# Editing a minibinder against a BrnT family toxin

The target is a BrnT family toxin, the toxic partner in a bacterial toxin–antitoxin system.

Target sequence: MKIIWDEPKRLANLHKHGFDFANVVDFRWETAIIDASHSRRMKAIGYYADGTAVVIFATLGTEAMSIISFRPASSKERKALHGH

Starting minibinder, 93 residues: QFSPGVLSPAEVRRRARALFPGVSAYLFPSDDAAGDIAVDSDDDGATVSLTLPRGGRSVRVLILFDADDVSDDRLAAARRFLRELRDDFLRAQ

Predicted complex (target, then binder):
């Protein structure tokens, strides 16, 4: 599955959160908790670097996903991951 | 040259960006049935989507708002945009 994003969004996210969409390949997808309660938008809570992060994304059929946000996990989200 | 009713990924993106600077817009094949315009939102953002029949399959138009971009006015404008896109597409059939 191909990972894509809108370049202005990448820059905005980098300035706001300090996380670069280009590094989302280093996010630990295989152990992440996926919240798919929304039909078109997903939230992944998982490990990244020395901590925990959240990736907000949308699937574009079966061929691609678009990254919407990449940020540090909140205290509540981190607890959900560790209690998993 | 623009052709009214032509539905392509580049044209969808161009028209959406003219109305919603900084908002992502996509067109892609879908196996889901064609349907009404759908809106889905929470504290992390929103999506507005439309699935249209095309060539025995479907295509989906998806507009993505992050948390900083979403508002009731923008969601309403996105629904109008997709309604107009649907009307143009059907008129060209």
């Amino acid at each position: 599955m191909k990972i894509i994003w809108d370049e202005p969004k990448r820059l905005a996210n980098l300035h706001k959160h300090g996380f670069d969409f280009a590094n989302v390949v280093d996010f630990r997808w295989e152990t992440a908790i996926i919240d798919a309660s929304h039909s078109r938008r997903m939230k992944a809570i998982g490990y990244y670097a020395d901590g925990t992060a959240v990736v907000i994304f949308a699937t574009l059929g079966t061929e691609a996903m678009s990254i919407i946000s990449f940020r540090p996990a909140s205290s509540k989200e981190r607890k959900a991951l560790h209690g998993h | 040259q623009f052709s009214p009713g032509v539905l392509s990924p580049a044209e969808v993106r161009r028209r959406a960006r003219a109305l919603f600077p900084g908002v992502s817009a996509y067109l892609f094949p879908s196996d889901d049935a064609a349907g009404d315009i759908a809106v889905d939102s929470d504290d992390d953002g929103a999506t507005v989507s439309l699935t249209l029949p095309r060539g025995g399959r479907s295509v989906r138009v998806l507009i993505l708002f992050d948390a900083d971009d979403v508002s009731d006015d923008r969601l309403a404008a996105a629904r109008r945009f997709l309604r107009e896109l649907r009307d143009d597409f059907l008129r060209a059939q």

The site on the target combines positively charged side chains (Lys9, Lys16, Arg40, Arg41, Lys43, Arg71) with hydrophobic strand residues (Ile4, Ile56, Ala58, Leu60, Ile68). The binder meets it mainly through its strands and loops.

Each variant is made from, and compared with, the best design so far, called the reference. All structures and binding effects here are computed rather than measured.

## 1. S24H/D42F

Binder Ser24 grazes target Asp6 and Lys9, while binder Asp42 hydrogen-bonds to target His38 and forms a salt bridge with Arg41. From what the model says, S24H/D42F likely diminishes binding greatly. No reliable complex emerges. Phenylalanine cannot pair with arginine's charge, which may contribute, though the histidine could also matter.

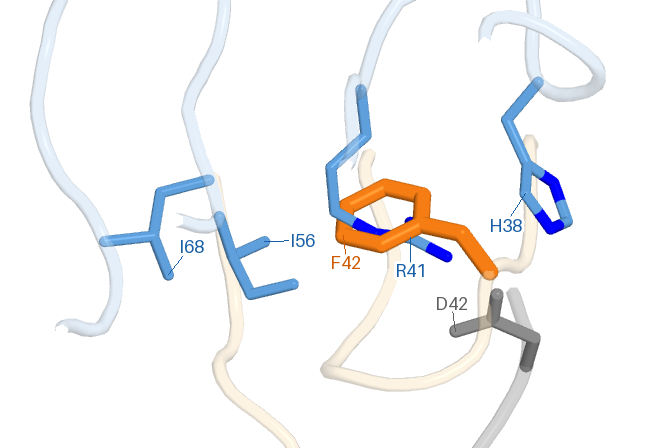
D42F overlaid on the reference pose, with the old side chain gray, the new one orange, and target His38, Arg41, Ile56 and Ile68 blue. These views use one predicted model apiece and draw its polar contacts as dashes; the description keeps to bonds found in a majority of the models.

## 2. S41Y/D42Q

Binder Ser41 lightly touches target His38 and Arg41, both partners of the neighboring Asp42. In the prediction, S41Y/D42Q appears detrimental to binding. The binder's placement is uncertain, but glutamine is polar and uncharged, so the missing charge is again a possible cause, as is tyrosine's bulk.

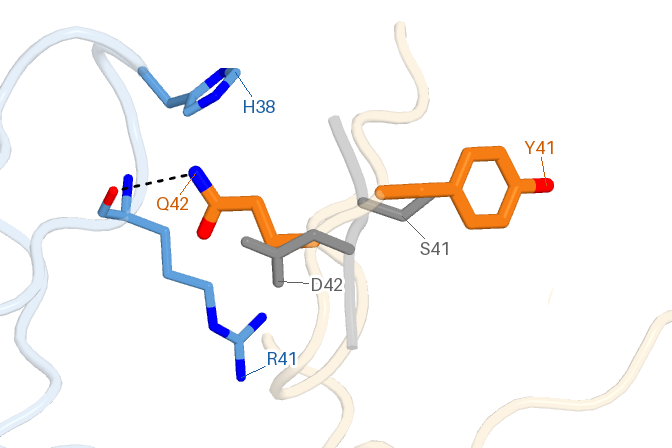
S41Y and D42Q beside target His38 and Arg41.

## 3. F28I/D68Q

Binder Phe28 rests against target Leu60 and Gly61, and binder Asp68 pairs with target Lys16. Our model estimates that F28I/D68Q sharply diminishes binding. It finds no dependable arrangement, so a lost salt bridge cannot be distinguished from a poorly fitting isoleucine.

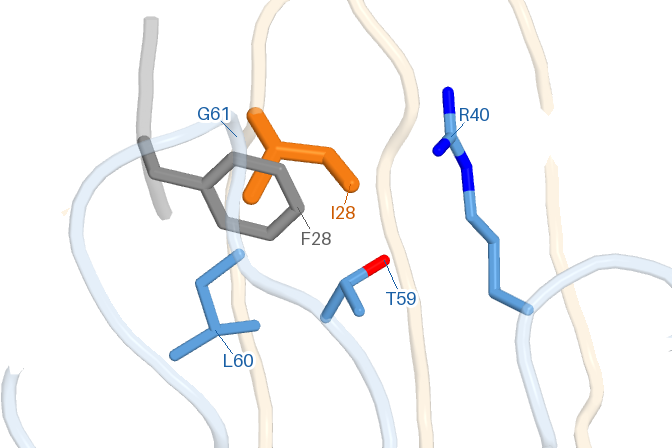
F28I with target Arg40, Thr59, Leu60 and Gly61.

## 4. G22W/F28A

Binder Gly22 hydrogen-bonds through its backbone to target Lys9, while binder Phe28 covers target Leu60 and Gly61. According to the model, G22W/F28A likely has little effect on binding, and the reference stays.

Trp22 keeps the backbone bond, Ala28 still touches Leu60, and binder Thr47 gains a hydrogen bond to target Arg41. The ring at 28 may be dispensable, unless the other changes compensate.

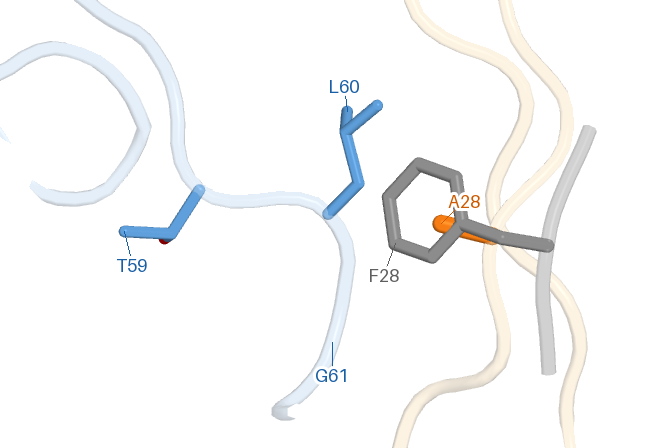
F28A with target Thr59, Leu60 and Gly61.

## 5. F28V/R60D

Binder Phe28, over target Leu60 and Gly61, becomes valine. Binder Arg60, against the like-charged target Arg40, reverses its charge. F28V/R60D appears inconsequential for predicted binding and is not kept.

Val28 retains the Leu60 contact, and Asp60 forms a salt bridge with Arg40. Nearby changes may offset that gain: binder Thr47 leaves Arg40, and it hydrogen-bonds to target Arg41 while binder Gly45 ceases to.

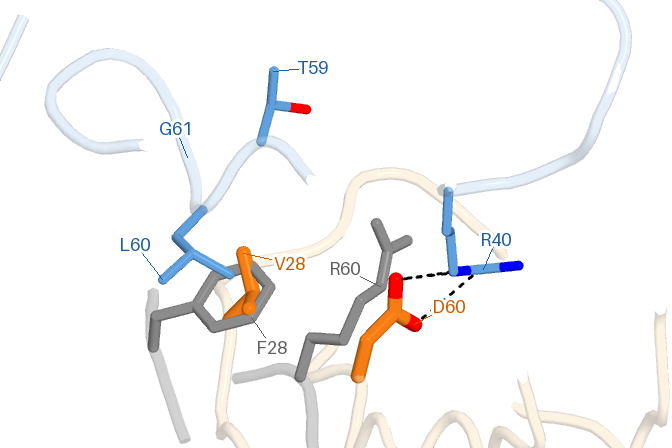
F28V and R60D with target Arg40, Leu60 and Gly61.

## 6. S24Q/T47D

Binder Ser24 hardly reaches target Asp6 and Lys9, and binder Thr47 lies against target Arg40 and Arg41. Our model estimates that S24Q/T47D greatly boosts binding, making this the new reference.

Gln24 rests on Asp6 and hydrogen-bonds to target Ser66 and the Ile67 backbone. Asp47 keeps threonine's packing, adding a hydrogen bond to target Ser39 and a salt bridge with Arg41. Longer reach and complementary charge plausibly outweigh the contacts that binder Gly22 and Asp40 lose with target Lys9 and His38, although neither edit can be credited alone.

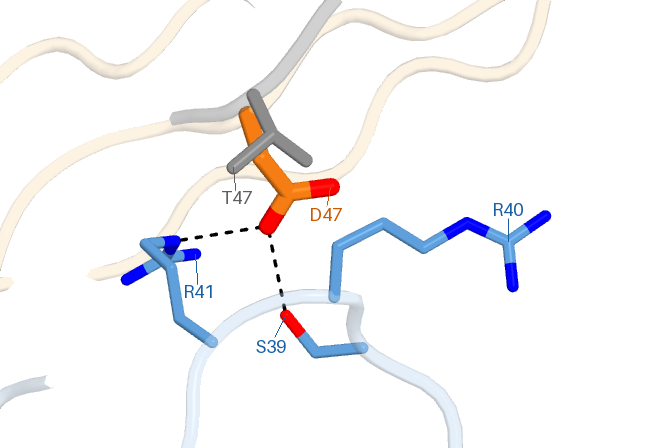
T47D with target Ser39, Arg40 and Arg41.

## 7. A46S/D47L

Binder Ala46 brushes target Arg41, and binder Asp47 engages the target loop from Ser39 to Arg41. From what the model says, A46S/D47L likely weakens binding severely. No trustworthy structure results, but leucine can supply neither aspartate's hydrogen bond nor its salt bridge, a plausible explanation.

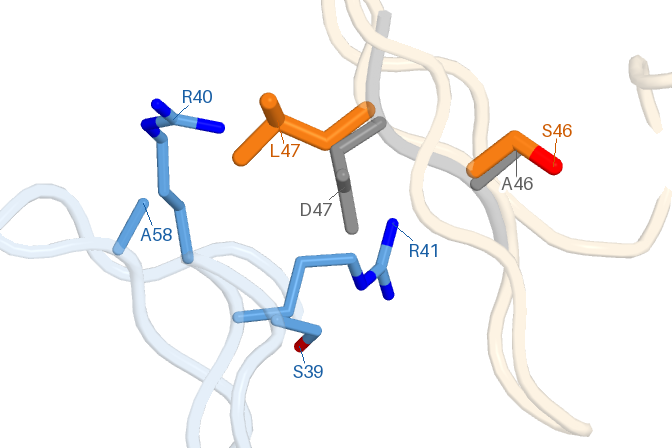
A46S and D47L with target Ser39, Arg40, Arg41 and Ala58.

## 8. F28Y/F65V

Binder Phe28 contacts target Leu60 and Gly61, whereas binder Phe65 only skims target Ile68. F28Y/F65V appears detrimental to modelled binding.

Tyr28 keeps the same partners, Val65 makes no consistent contact, and binder Asp69 loses its salt bridge with target Lys9. Shrinking residue 65 might unsettle the acidic loop that follows it, though the added hydroxyl cannot be excluded.

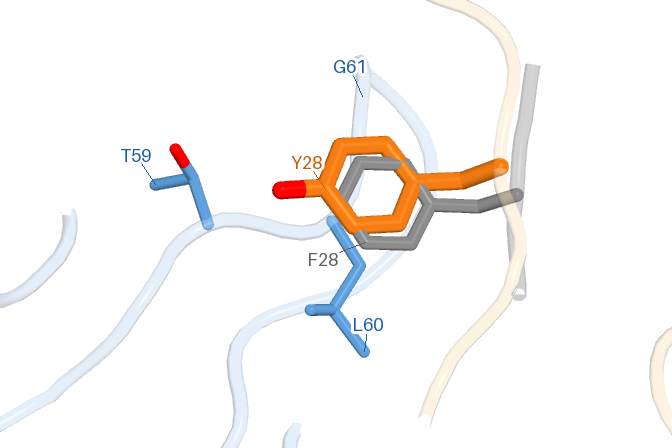
F28Y with target Thr59, Leu60 and Gly61.

## 9. R60D/L64D

On the binder's fourth strand, Arg60 adjoins target Arg40, and Leu64 nestles against target Arg41, Ala58 and Ile68. Our model estimates that R60D/L64D greatly diminishes binding.

Asp60 pairs with Arg40, and Asp64 with target Lys9 and Arg41. However, the binder shifts, breaking the links from its Gln24 to target Ser66 and its Asp44 to target Lys43. Since R60D is tolerated in variant 5, a charge against hydrophobic surface at 64 is the likelier cause.

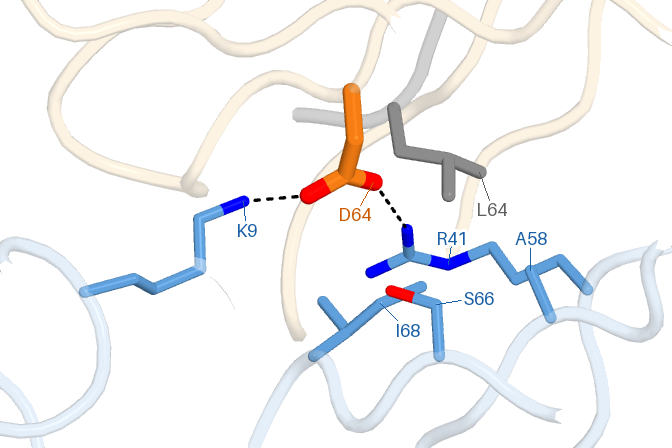
L64D with target Lys9, Arg41, Ala58 and Ile68.

## 10. Q24I/L62Q

Binder Gln24 hydrogen-bonds to target Ser66 and Ile67, and binder Leu62 leans on target Arg40. The model suggests that Q24I/L62Q likely diminishes binding.

Ile24 touches target Asp6 but lacks the amide for those bonds. Gln62 still meets Arg40, while binder Asp47 and Ser49 lose hydrogen bonds to target Ser39 and Arg40. Packing alone seemingly does not replace these polar contacts.

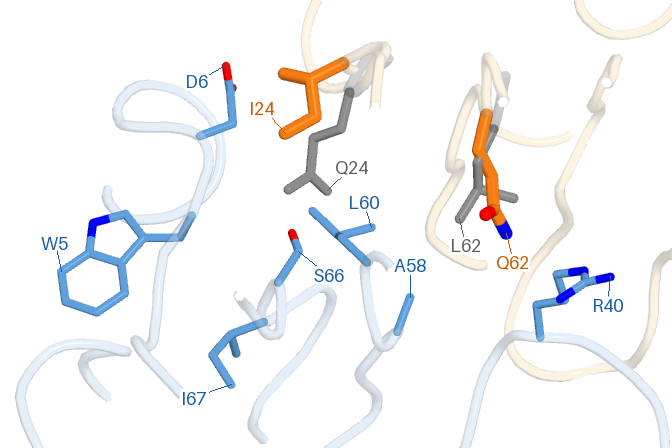
Q24I and L62Q with target Asp6, Arg40, Ser66 and Ile67.

## 11. Q24Y/L64H

Rings replace binder Gln24, which bonds to target Ser66 and Ile67, and binder Leu64, which touches target Arg41, Ala58 and Ile68. Q24Y/L64H appears highly detrimental to predicted binding. The model cannot place the binder reliably; rigid rings may fit poorly at either position.

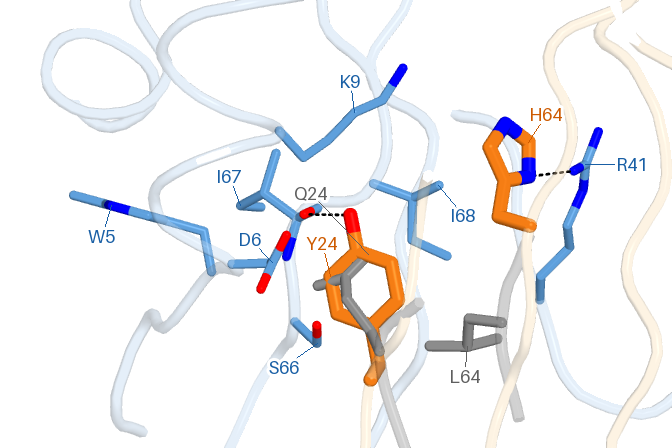
Q24Y and L64H with target Asp6, Arg41, Ser66, Ile67 and Ile68.

## 12. S41V/F89Y

Binder Ser41, on the second strand, grazes target Arg41. Binder Phe89, on the second helix, has no lasting target contact. Our model estimates that S41V/F89Y boosts binding, and both edits join the reference.

Neither residue gains a contact, and binder Gly45 loses its backbone bond to Arg41, so the contacts do not explain the improvement. Valine's preference for strands might steady the binder's fold.

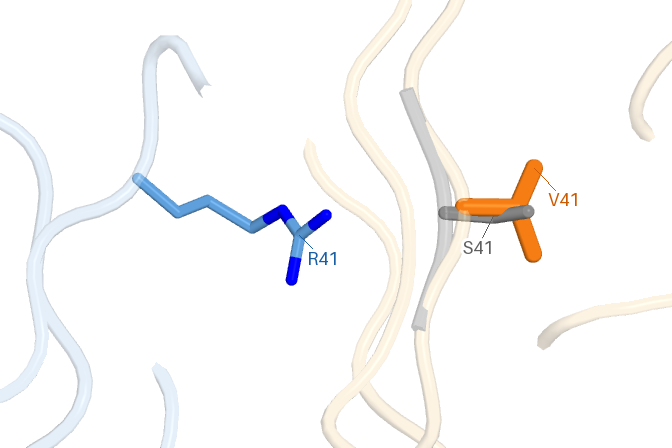
S41V beside target Arg41.

## 13. D32E/D69E

The binder's loop residues Asp32 and Asp69 form salt bridges with target Arg40 and Lys9, respectively. From what the model says, D32E/D69E likely leaves binding about the same, so it is not carried forward.

Both bridges survive, and Glu69 also lies along Lys9. Binder Asp66 switches from Lys9 to target Lys16, and binder Asp47 loses its bond to target Ser39. Charge may matter more than length in these loops.

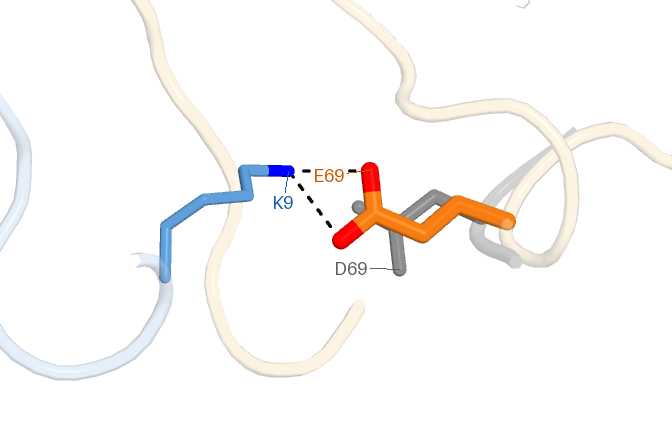
D69E beside target Lys9.

## 14. S49R/L64R

Binder Ser49 just reaches target Arg40, while binder Leu64 sits against target Arg41, Ala58 and Ile68. S49R/L64R appears strongly detrimental to computed binding. No convincing complex forms, perhaps because the new arginines crowd the interface and repel the target's own.

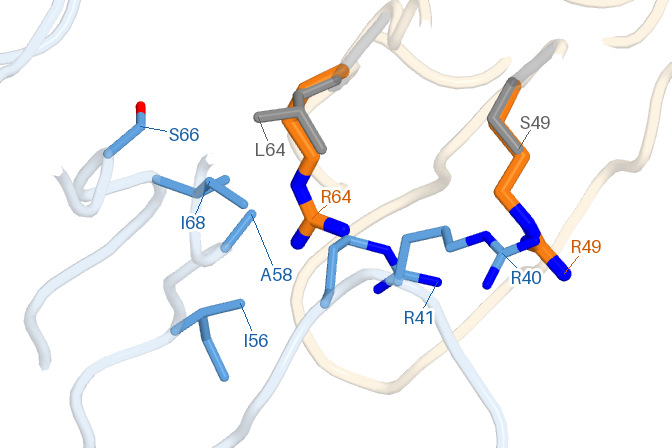
S49R and L64R overlaid on the reference pose, with target Arg40, Arg41, Ala58 and Ile68.

## 15. D42Q/D44F

Binder Asp42 pairs with target Arg41. Binder Asp44 bridges target Lys43 and Arg71, touches Ile56 and sits near the like-charged Glu77. Our model estimates that D42Q/D44F diminishes binding.

Phe44 keeps the Ile56 contact, but the salt bridges vanish at both positions. Binder Asp47 also releases target Ser39 and Arg40, although binder Gly45 regains its backbone bond. The acids' attractions probably outweigh any repulsion from Glu77.

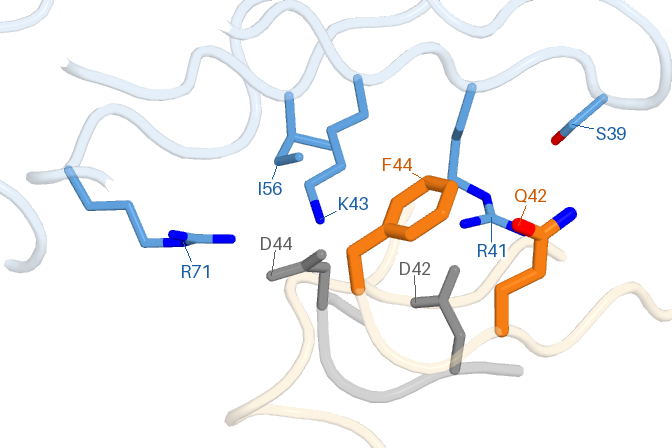
D42Q and D44F with target Arg41, Lys43, Ile56 and Arg71.

## 16. F28Y/G45W

Binder Phe28 lies on target Leu60 and Gly61, and binder Gly45 makes glancing contact with target Arg41. According to the model, F28Y/G45W likely reduces binding sharply. The bound arrangement is unresolved. Tryptophan may need space or backbone angles unavailable at this glycine, but F28Y could contribute too.

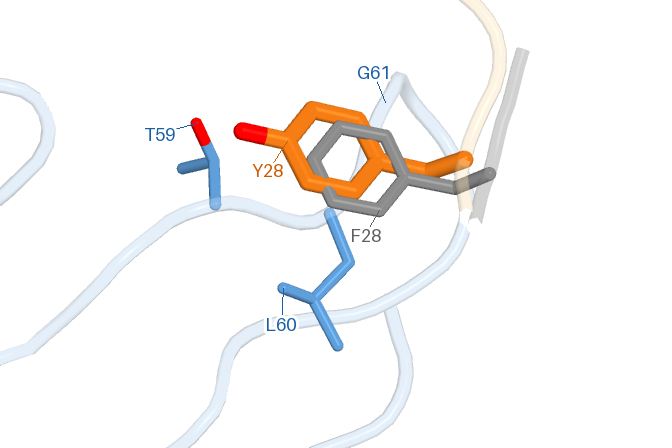
F28Y overlaid on the reference pose, with target Thr59, Leu60 and Gly61.

## 17. L62H/L64Y

Binder Leu62 contacts target Arg40, and binder Leu64 contacts target Arg41, Ala58 and Ile68. In the prediction, L62H/L64Y appears very detrimental to binding. With no reliable structure, the reason is tentative: this surface may accommodate leucines better than polar rings.

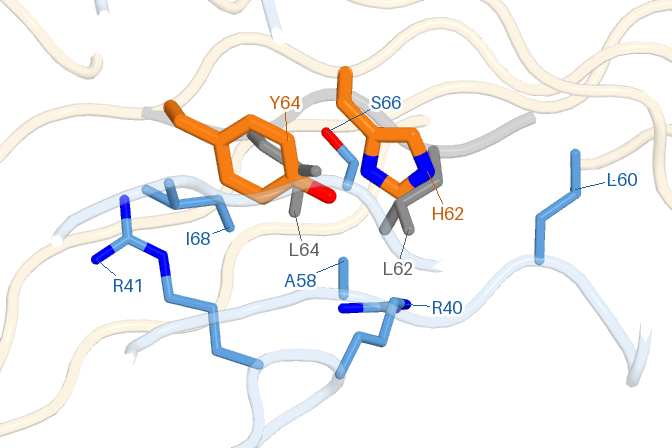
L62H and L64Y with target Arg40, Arg41, Ala58 and Ile68.

## The resulting design and what the target favors

The best design is variant 12, carrying S24Q/S41V/T47D/F89Y. It is predicted to bind far better than the starting design, with a confidently modelled interface.

Final sequence: QFSPGVLSPAEVRRRARALFPGVQAYLFPSDDAAGDIAVDVDDDGADVSLTLPRGGRSVRVLILFDADDVSDDRLAAARRFLRELRDDYLRAQ

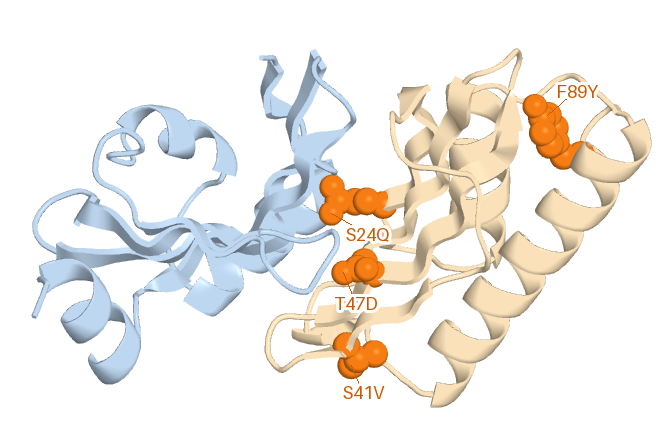
The whole final complex, with the target pale blue, the binder pale orange and the side chains that differ from the start as orange spheres.

The predictions favor an acidic binder face. Binder Asp40, Asp42 and Asp47 gather around target Arg41, and binder Asp44 bridges target Lys43 and Arg71. The binder's loop acids at 32, 66, 68 and 69 meet target Arg40, Lys9 and Lys16, with glutamate serving about equally at 32 and 69.

They also favor a hydrogen-bonding glutamine at binder position 24, facing target Ser66, and leucines at 62 and 64, the latter over target Ala58 and Ile68. Binder Tyr26, never edited, covers target Ile4, Leu60 and Ser66, while position 28 can accept smaller side chains. Binder Val41 and Tyr89 are favored as a pair despite minimal contact.

Because every edit comes with another, lessons about single positions remain inferences. The predictions argue against neutralizing the interface acids, placing rings at 24 or bulk at 45, and replacing binder Leu64 with a charged or aromatic residue, even one that makes new salt bridges.